# Mutating a minibinder against a MobA-like protein

The target was a MobA-like NTP transferase domain-containing protein from unclassified Bacteroidota.

Target sequence: MRSFARISCIILSAGHSGRMGIHKALLRFGKQDITFLEKIALSYLEAGISEVVVVVGRDLDEIVRQNHIELPVNVRFVVNEHPELGRFYSLATGLKQVQEGNSAFFQSIDNPFVDPDLLAEMSLVLGKGEVVSPVYRGKAGHPVLISHNVSKAVVDKINSGLRIDHFLANFNKIHILTENQN

Starting minibinder: MSAADLNLSREEVRYIVKKVREALKDFPRSERGRIRREIEELALDEYAKEKEKYGDSVAFSDVVERVIKRVKQ

Modelled complex:
Amino acid sequence: MRSFARISCIILSAGHSGRMGIHKALLRFGKQDITFLEKIALSYLEAGISEVVVVVGRDLDEIVRQNHIELPVNVRFVVNEHPELGRFYSLATGLKQVQEGNSAFFQSIDNPFVDPDLLAEMSLVLGKGEVVSPVYRGKAGHPVLISHNVSKAVVDKINSGLRIDHFLANFNKIHILTENQN
Amino acid sequence: MSAADLNLSREEVRYIVKKVREALKDFPRSERGRIRREIEELALDEYAKEKEKYGDSVAFSDVVERVIKRVKQ
Repeated sequence: MRSFARISCIILSAGHSGRMGIHKALLRFGKQDITFLEKIALSYLEAGISEVVVVVGRDLDEIVRQNHIELPVNVRFVVNEHPELGRFYSLATGLKQVQEGNSAFFQSIDNPFVDPDLLAEMSLVLGKGEVVSPVYRGKAGHPVLISHNVSKAVVDKINSGLRIDHFLANFNKIHILTENQN
Repeated sequence: MSAADLNLSREEVRYIVKKVREALKDFPRSERGRIRREIEELALDEYAKEKEKYGDSVAFSDVVERVIKRVKQ
């Protein structure tokens, strides 16, 4: 088999932060009046990533369905019924739904500025390790890229209650130094 | 052969990313994702064949540049 690994993207959007009911996926920014979700999805599409799974809570899913909001062509929603179980559970829920054998980027919906060149760099070094993270001034950033093997390990531990960063520390990591925080 | 077998240095990775980015500027944004994947697939396929034939003297960056020229015409 030849080719670069097939790569998907998981966007984490299932948590509630308080009772305001404001969903960042639908927030608009910039002069072009596009949503956070639309901005992220376009950046991944430019990097050649046509599978973006957004892990959402039931309330956001219902808002989108009831208001007939169109999703970007490379995006689909997967509902996490248990947002109280934290980010590890949310990530695993999304990873269960991506194409079998794929590696995956993951990030929060809060990170709308995604550089396709950074994505390409991360993809090229994945083979040297199993977790790739950008680092800005000593601080790890997003997105994070995980190999197929790490993805399977996360799914296997879906009910573990682990923290993502602690779990990923068990794998060979590659850091990419960046000039900009993502 | 997979990307895992490339064993690229950090400098090689940055060079390749830069060359692909420069090439993609000549295409509409809507096509860049598809063209990026085409370059990657062609380059990996050709590199695998040439490395089997010529061994470690073949540099992946050289194959990528050759593929870029072909894609751009």

All structures and binding outcomes here were predicted by a computer model, and none was measured.

## Binder helix 2 and its surroundings

Trial 1 combined the binder mutations E41R and F60R. E41, in helix 2, formed a salt bridge with target R6, while F60, in helix 3, only grazed target F4. Predicted affinity was far lower than for the starting design, and the variant could not be placed on the target with confidence. Reversing the charge beside target R6 may have caused repulsion, or replacing a hydrophobic ring may have unsettled the binder's fold. Neither mutation was kept.

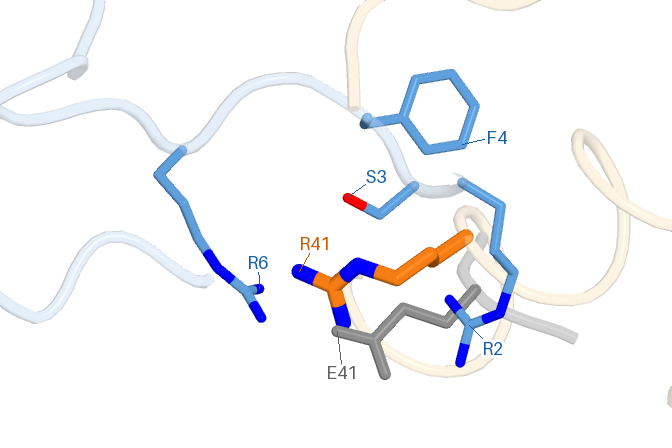
E41R laid onto the earlier pose, with the old side chain in gray, the new one in orange and target R2, S3, F4 and R6 in blue. The close-ups each come from a single predicted structure, whose polar contacts are dashed; the description keeps to bonds found in a majority of the models.

Trial 2 introduced L8W and R37W. L8, in the binder's N-terminal loop, hydrogen-bonded through its backbone to target K128, and R37, in helix 2, lay against target G48. This was a much poorer predicted binder, so the starting design stayed. No reliable binding arrangement emerged. One or both tryptophans may have been too bulky for the space available.

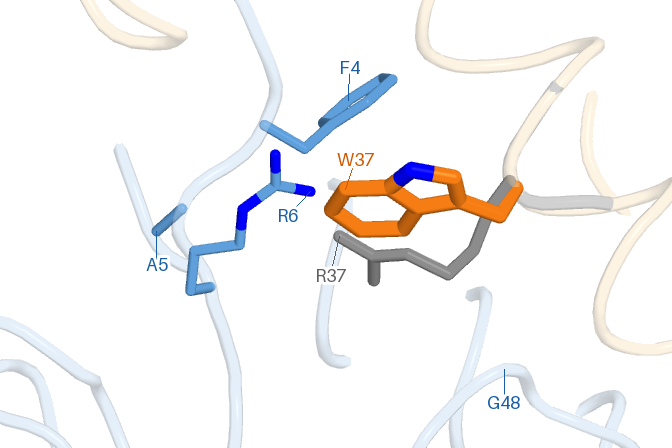
R37W laid onto the earlier pose, near target F4, A5, R6 and G48.

Trial 3 made the single mutation E40I in helix 2, where the glutamate rested against target F4. The predicted effect was strongly positive, and the variant became the best design so far. I40 still met target F4, and binder R36 gained packing against target A120. A carboxylate pays a price for shedding water beside a nonpolar ring, so a hydrophobic side chain probably made the same contact much more favorable.

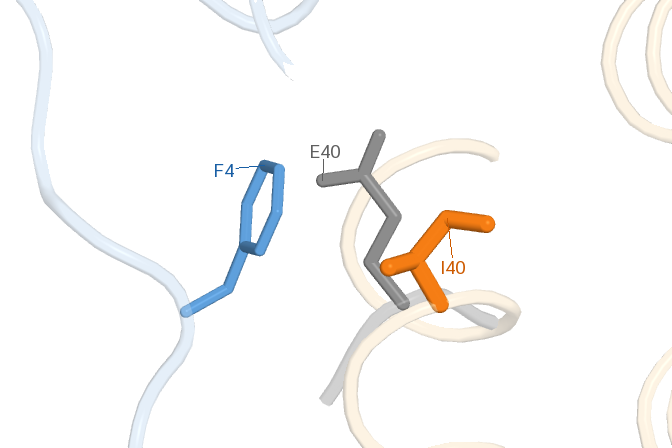
E40I beside target F4.

Trial 4 added L42D to the design carrying E40I. L42, also in helix 2, made only glancing contact with target M1. Predicted affinity was essentially unchanged, and the mutation was not carried forward. D42 had no lasting contact with the target, while binder E41 gained a salt bridge to target R2. Position 42 seemed to contribute little to the interface.

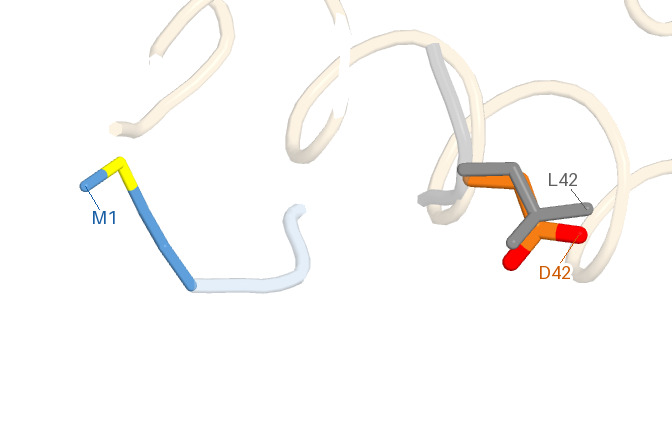
L42D with target M1.

Trial 5 paired I16Y with R37Y. In the best design so far, I16 of helix 1 just reached target L124, and R37 sat near the like charge of target R6. The pair was predicted to impair binding severely and was dropped. Yet Y16 packed against target L124, Y37 lay on target R6, and binder I40 also gained contact with target L124. These contacts did not explain the loss, and neither tyrosine could be blamed alone.

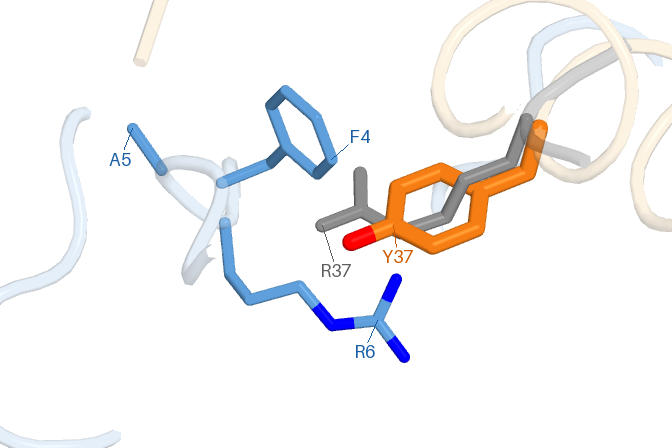
R37Y near target F4, A5 and R6.

## The binder's N-terminal loop

Trial 6 tested L8Y, at the loop residue whose backbone bonded to target K128. Predicted affinity was much lower, and leucine stayed. Y8 kept that bond, packed against target K128 and added a hydrogen bond to the backbone of target L124. Binder R37 also gained one to the backbone of target A5. The ring may have strained the loop, but the contacts themselves gave no reason for the decline.

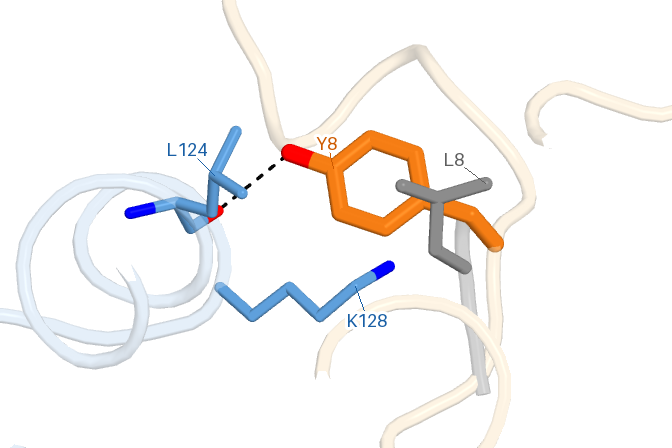
L8Y with target L124 and K128.

Trial 7 changed the binder's first residue with M1E. The methionine had only brushed target R2. The mutation was predicted to diminish binding and was set aside. E1 likewise only brushed target R2, forming no salt bridge, and the binder shifted on the target. Binder R10 lost its hydrogen bond to the backbone of target H175, and binder R14 lost its packing against target E121. The cost may therefore have arisen along helix 1, away from the mutation.

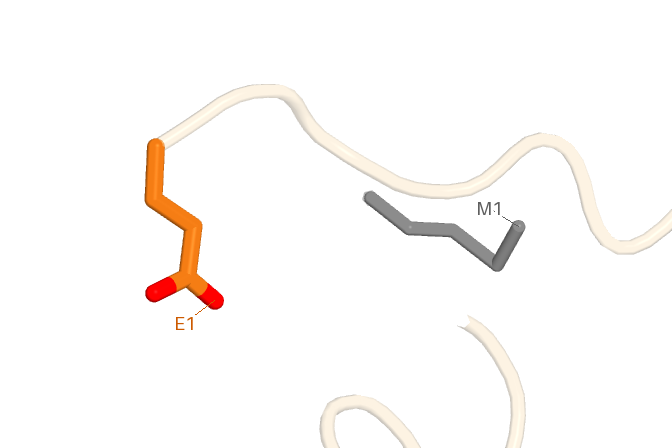
M1E with the old binder laid onto the new pose and no target residue close enough to draw.

Trial 8 brought together A3L in the loop and I16L in helix 1. A3 contacted target F4 and L124, whereas I16 scarcely reached target L124. The variant was a far better predicted binder, and both mutations joined E40I in the best design so far. L3 and L16 each packed against target L124, though position 3 gave up its packing on target F4. Binder N7 gained a hydrogen bond to target K128, and binder R36 traded packing on target A120 for target P116. The leucines plausibly enclosed target L124 more snugly, but their separate contributions were unknown.

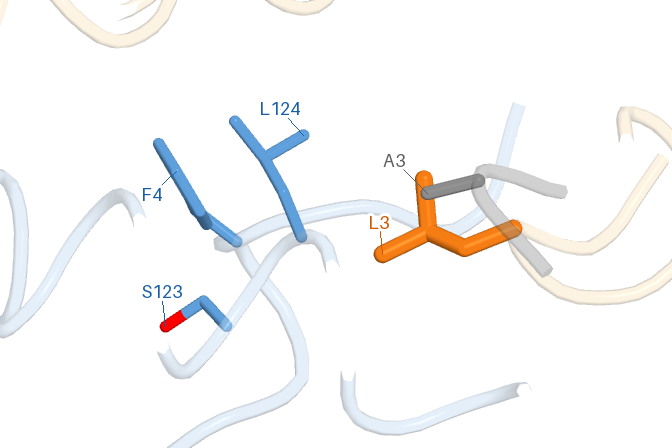
A3L near target F4, S123 and L124.

Trial 9 made N7W, replacing the loop asparagine that now hydrogen-bonded to target K128. The predicted effect was strongly negative, and N7 was retained. W7 lay against target V135, H175 and L177, and the binder adopted a different pose. The large ring may have favored another patch at the expense of the existing interface.

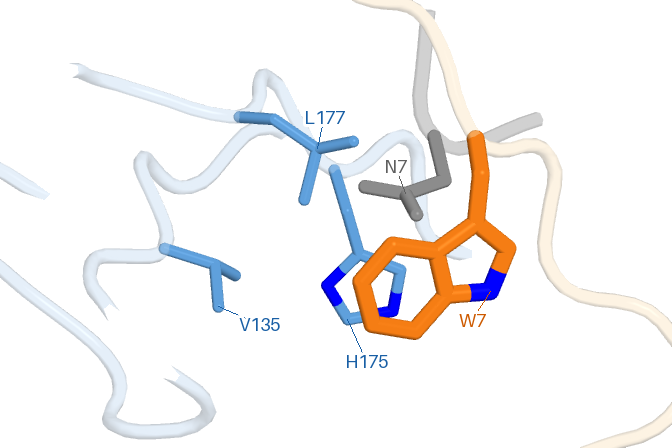
N7W near target V135, H175 and L177, with the old binder laid onto the new pose.

Trial 10 combined L3I with R21Y. L3 packed against target L124, and R21, in helix 1, against target D117. Predicted affinity was lower, so neither mutation was adopted. I3 packed against target S3 and F4 instead of target L124, Y21 stayed on target D117, and binder N7 lost its bond to target K128. Either reduced cover of target L124 or the missing positive charge beside target D117 could have been responsible.

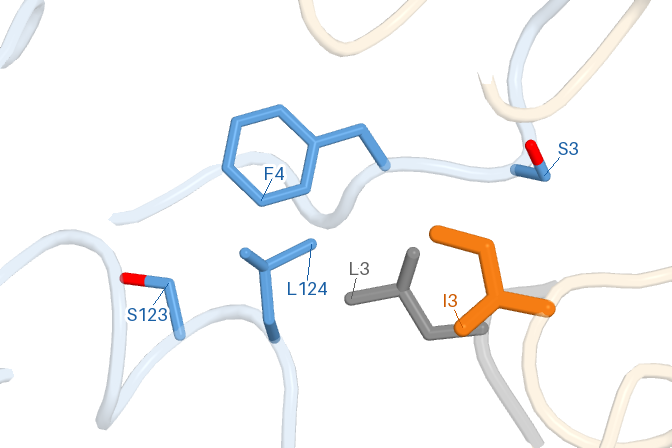
L3I among target S3, F4, S123 and L124.

## Opposite target D117 and E46

Trial 11 tested R21Y alone, again replacing the arginine that lay against target D117. The result was a poorer predicted binder, which was discarded. Y21 preserved the packing, but the bond from binder N7 to target K128 disappeared again. R21Y was thus unfavorable even without L3I, perhaps because a neutral ring could not complement the aspartate's charge. Whether L3I had a cost of its own remained open.

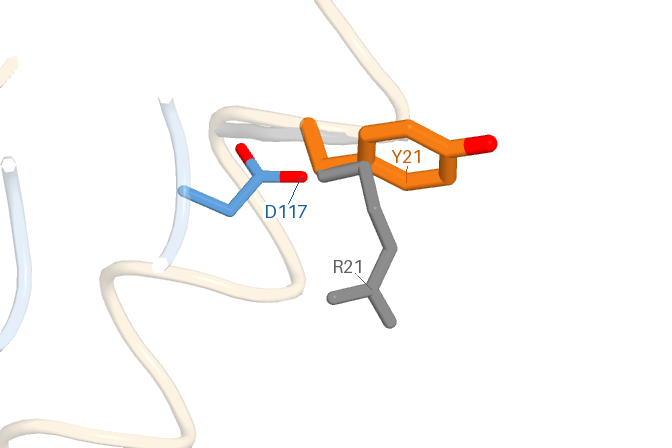
R21Y beside target D117.

Trial 12 made V17A in helix 1, where the valine nestled among target D117, A120 and E121. This was predicted to diminish binding greatly, and valine stayed. The model found no dependable pose, leaving no new contacts to interpret. Removing two methyl groups probably left a gap where the binder's helix met the target's. Even acidic residues offer nonpolar carbon atoms for such packing.

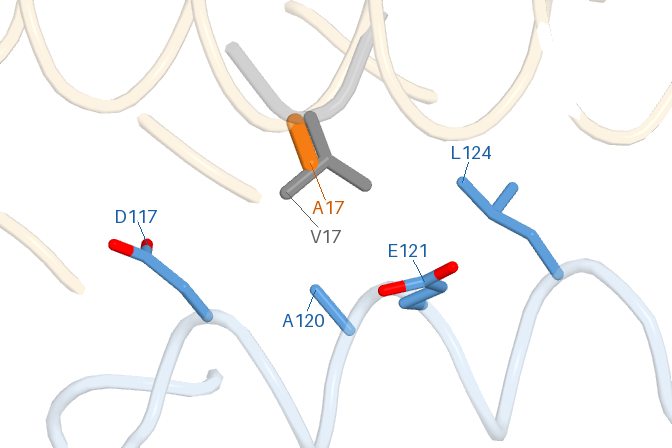
V17A with target D117, A120, E121 and L124.

Trial 13 introduced R32H in helix 2, at an arginine that made marginal contact with target E46. The predicted effect was neutral, and the best design so far stood. H32 was similarly marginal, although binder G33 gained a backbone-to-backbone hydrogen bond with target E46. The positive charge at position 32 apparently mattered little.

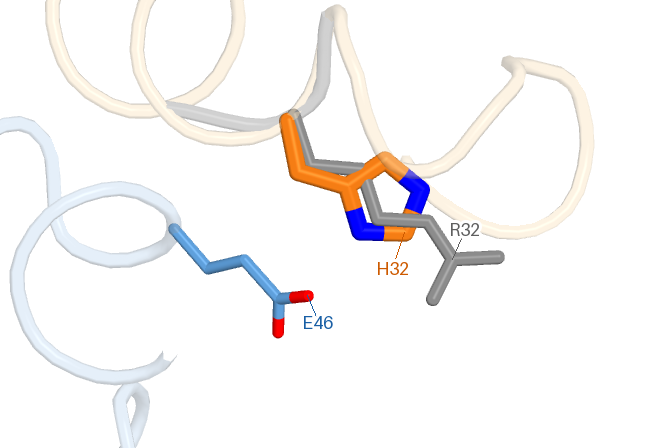
R32H beside target E46.

Trial 14 returned to the arginine resting on target D117, this time with R21K. Predicted affinity stayed about level, and R21 was kept. K21 packed against target D117 and formed a salt bridge with it. Taken with the tyrosine variants, this suggested that positive charge mattered more here than the particular shape of arginine.

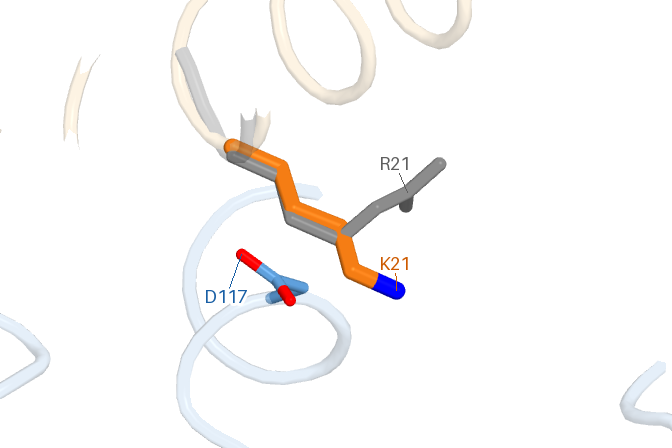
R21K beside target D117.

## Opposite target H175, K128 and A5

Trial 15 paired R10L in helix 1 with E38M in helix 2. R10 hydrogen-bonded to the backbone of target H175, while E38 had no persistent partner on the target. The variant was a comparable predicted binder and was not taken forward. L10 only skimmed target E121 and V125, and M38 found no steady partner either. The hydrogen bond seemed dispensable, unless the two mutations offset each other.

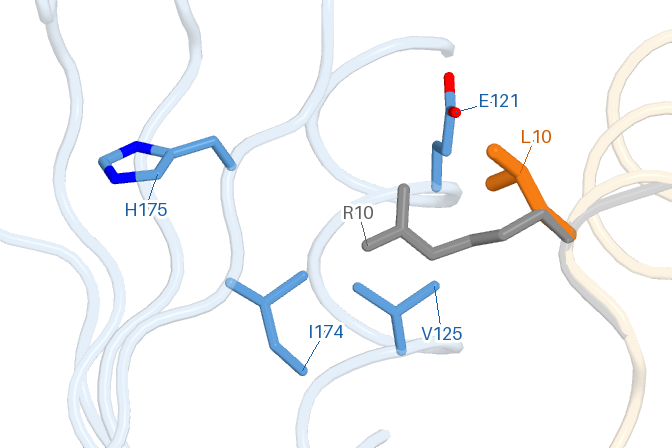
R10L near target E121, V125, I174 and H175.

Trial 16 made R10N by itself, replacing the same partner of target H175. It was predicted to leave binding much as it was, and arginine remained. N10 lightly touched target K128, and binder N7 lost its hydrogen bond to that lysine. Neither the R10 bond nor the N7 bond appeared essential, which also made the loss of the latter an unlikely sole explanation for the R21Y result.

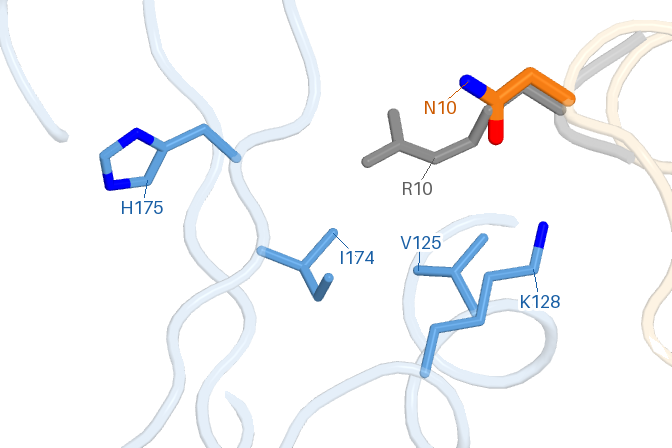
R10N near target V125, K128, I174 and H175.

Trial 17 combined L8F and R37A. The backbone of L8 bonded to target K128, and R37 now rested on target A5. The pair was predicted to impair binding and was not retained. F8 maintained the backbone bond, while A37 hardly reached target F4. Lost packing at position 37 or an awkward ring at position 8 could have accounted for the result.

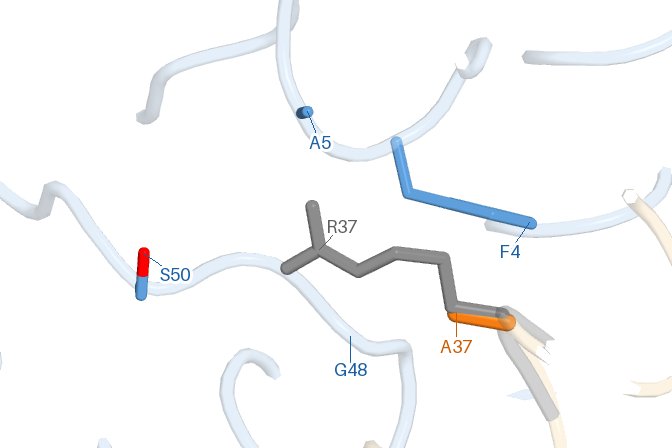
R37A near target F4, A5, G48 and S50.

## The whole interface

The best design overall came from trial 8. It carried A3L, I16L and E40I and was a far better predicted binder than the starting design, with a confidently modelled interface.

Final sequence: MSLADLNLSREEVRYLVKKVREALKDFPRSERGRIRREIIELALDEYAKEKEKYGDSVAFSDVVERVIKRVKQ

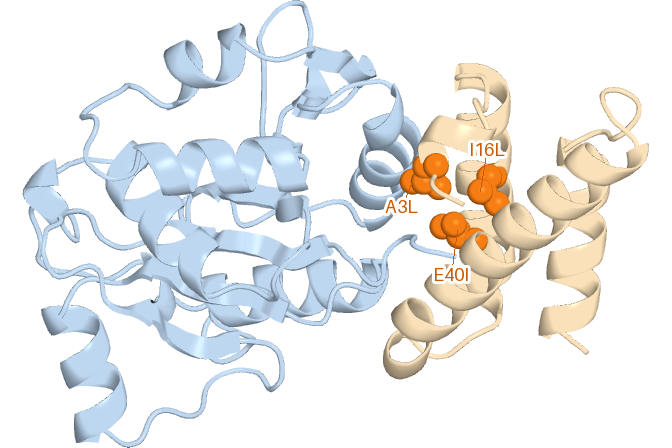
The final complex, with the target in pale blue, the binder in pale orange and the side chains changed by A3L, I16L and E40I as orange spheres.

The predictions favored aliphatic side chains over target F4 and L124. The clearest case was isoleucine in place of glutamate at binder position 40, against target F4. Leucines at binder positions 3 and 16 were favored as a pair, gathering with binder L44 around target L124. Along binder helix 1, V13 and V17 packed against the target's helical surface, and position 17 appeared to need more bulk than alanine supplied.

Around this nonpolar patch, the predictions favored arginine or lysine at binder position 21, facing target D117. Binder R14 and R36 formed salt bridges with target E121 and D117, respectively, although neither was tested by mutation. Binder positions 10, 32, 38 and 42 tolerated the replacements tried.

The predictions argued against aromatic residues at binder positions 7, 8 and 21, and against glutamate at position 1. Replacing binder R37, E41 or F60 was also unfavorable, but was tried only alongside another mutation. Extra contacts alone were a poor guide: the model preferred modest hydrophobic side chains that fitted the existing pose, bordered by positive charges facing the target's acidic residues.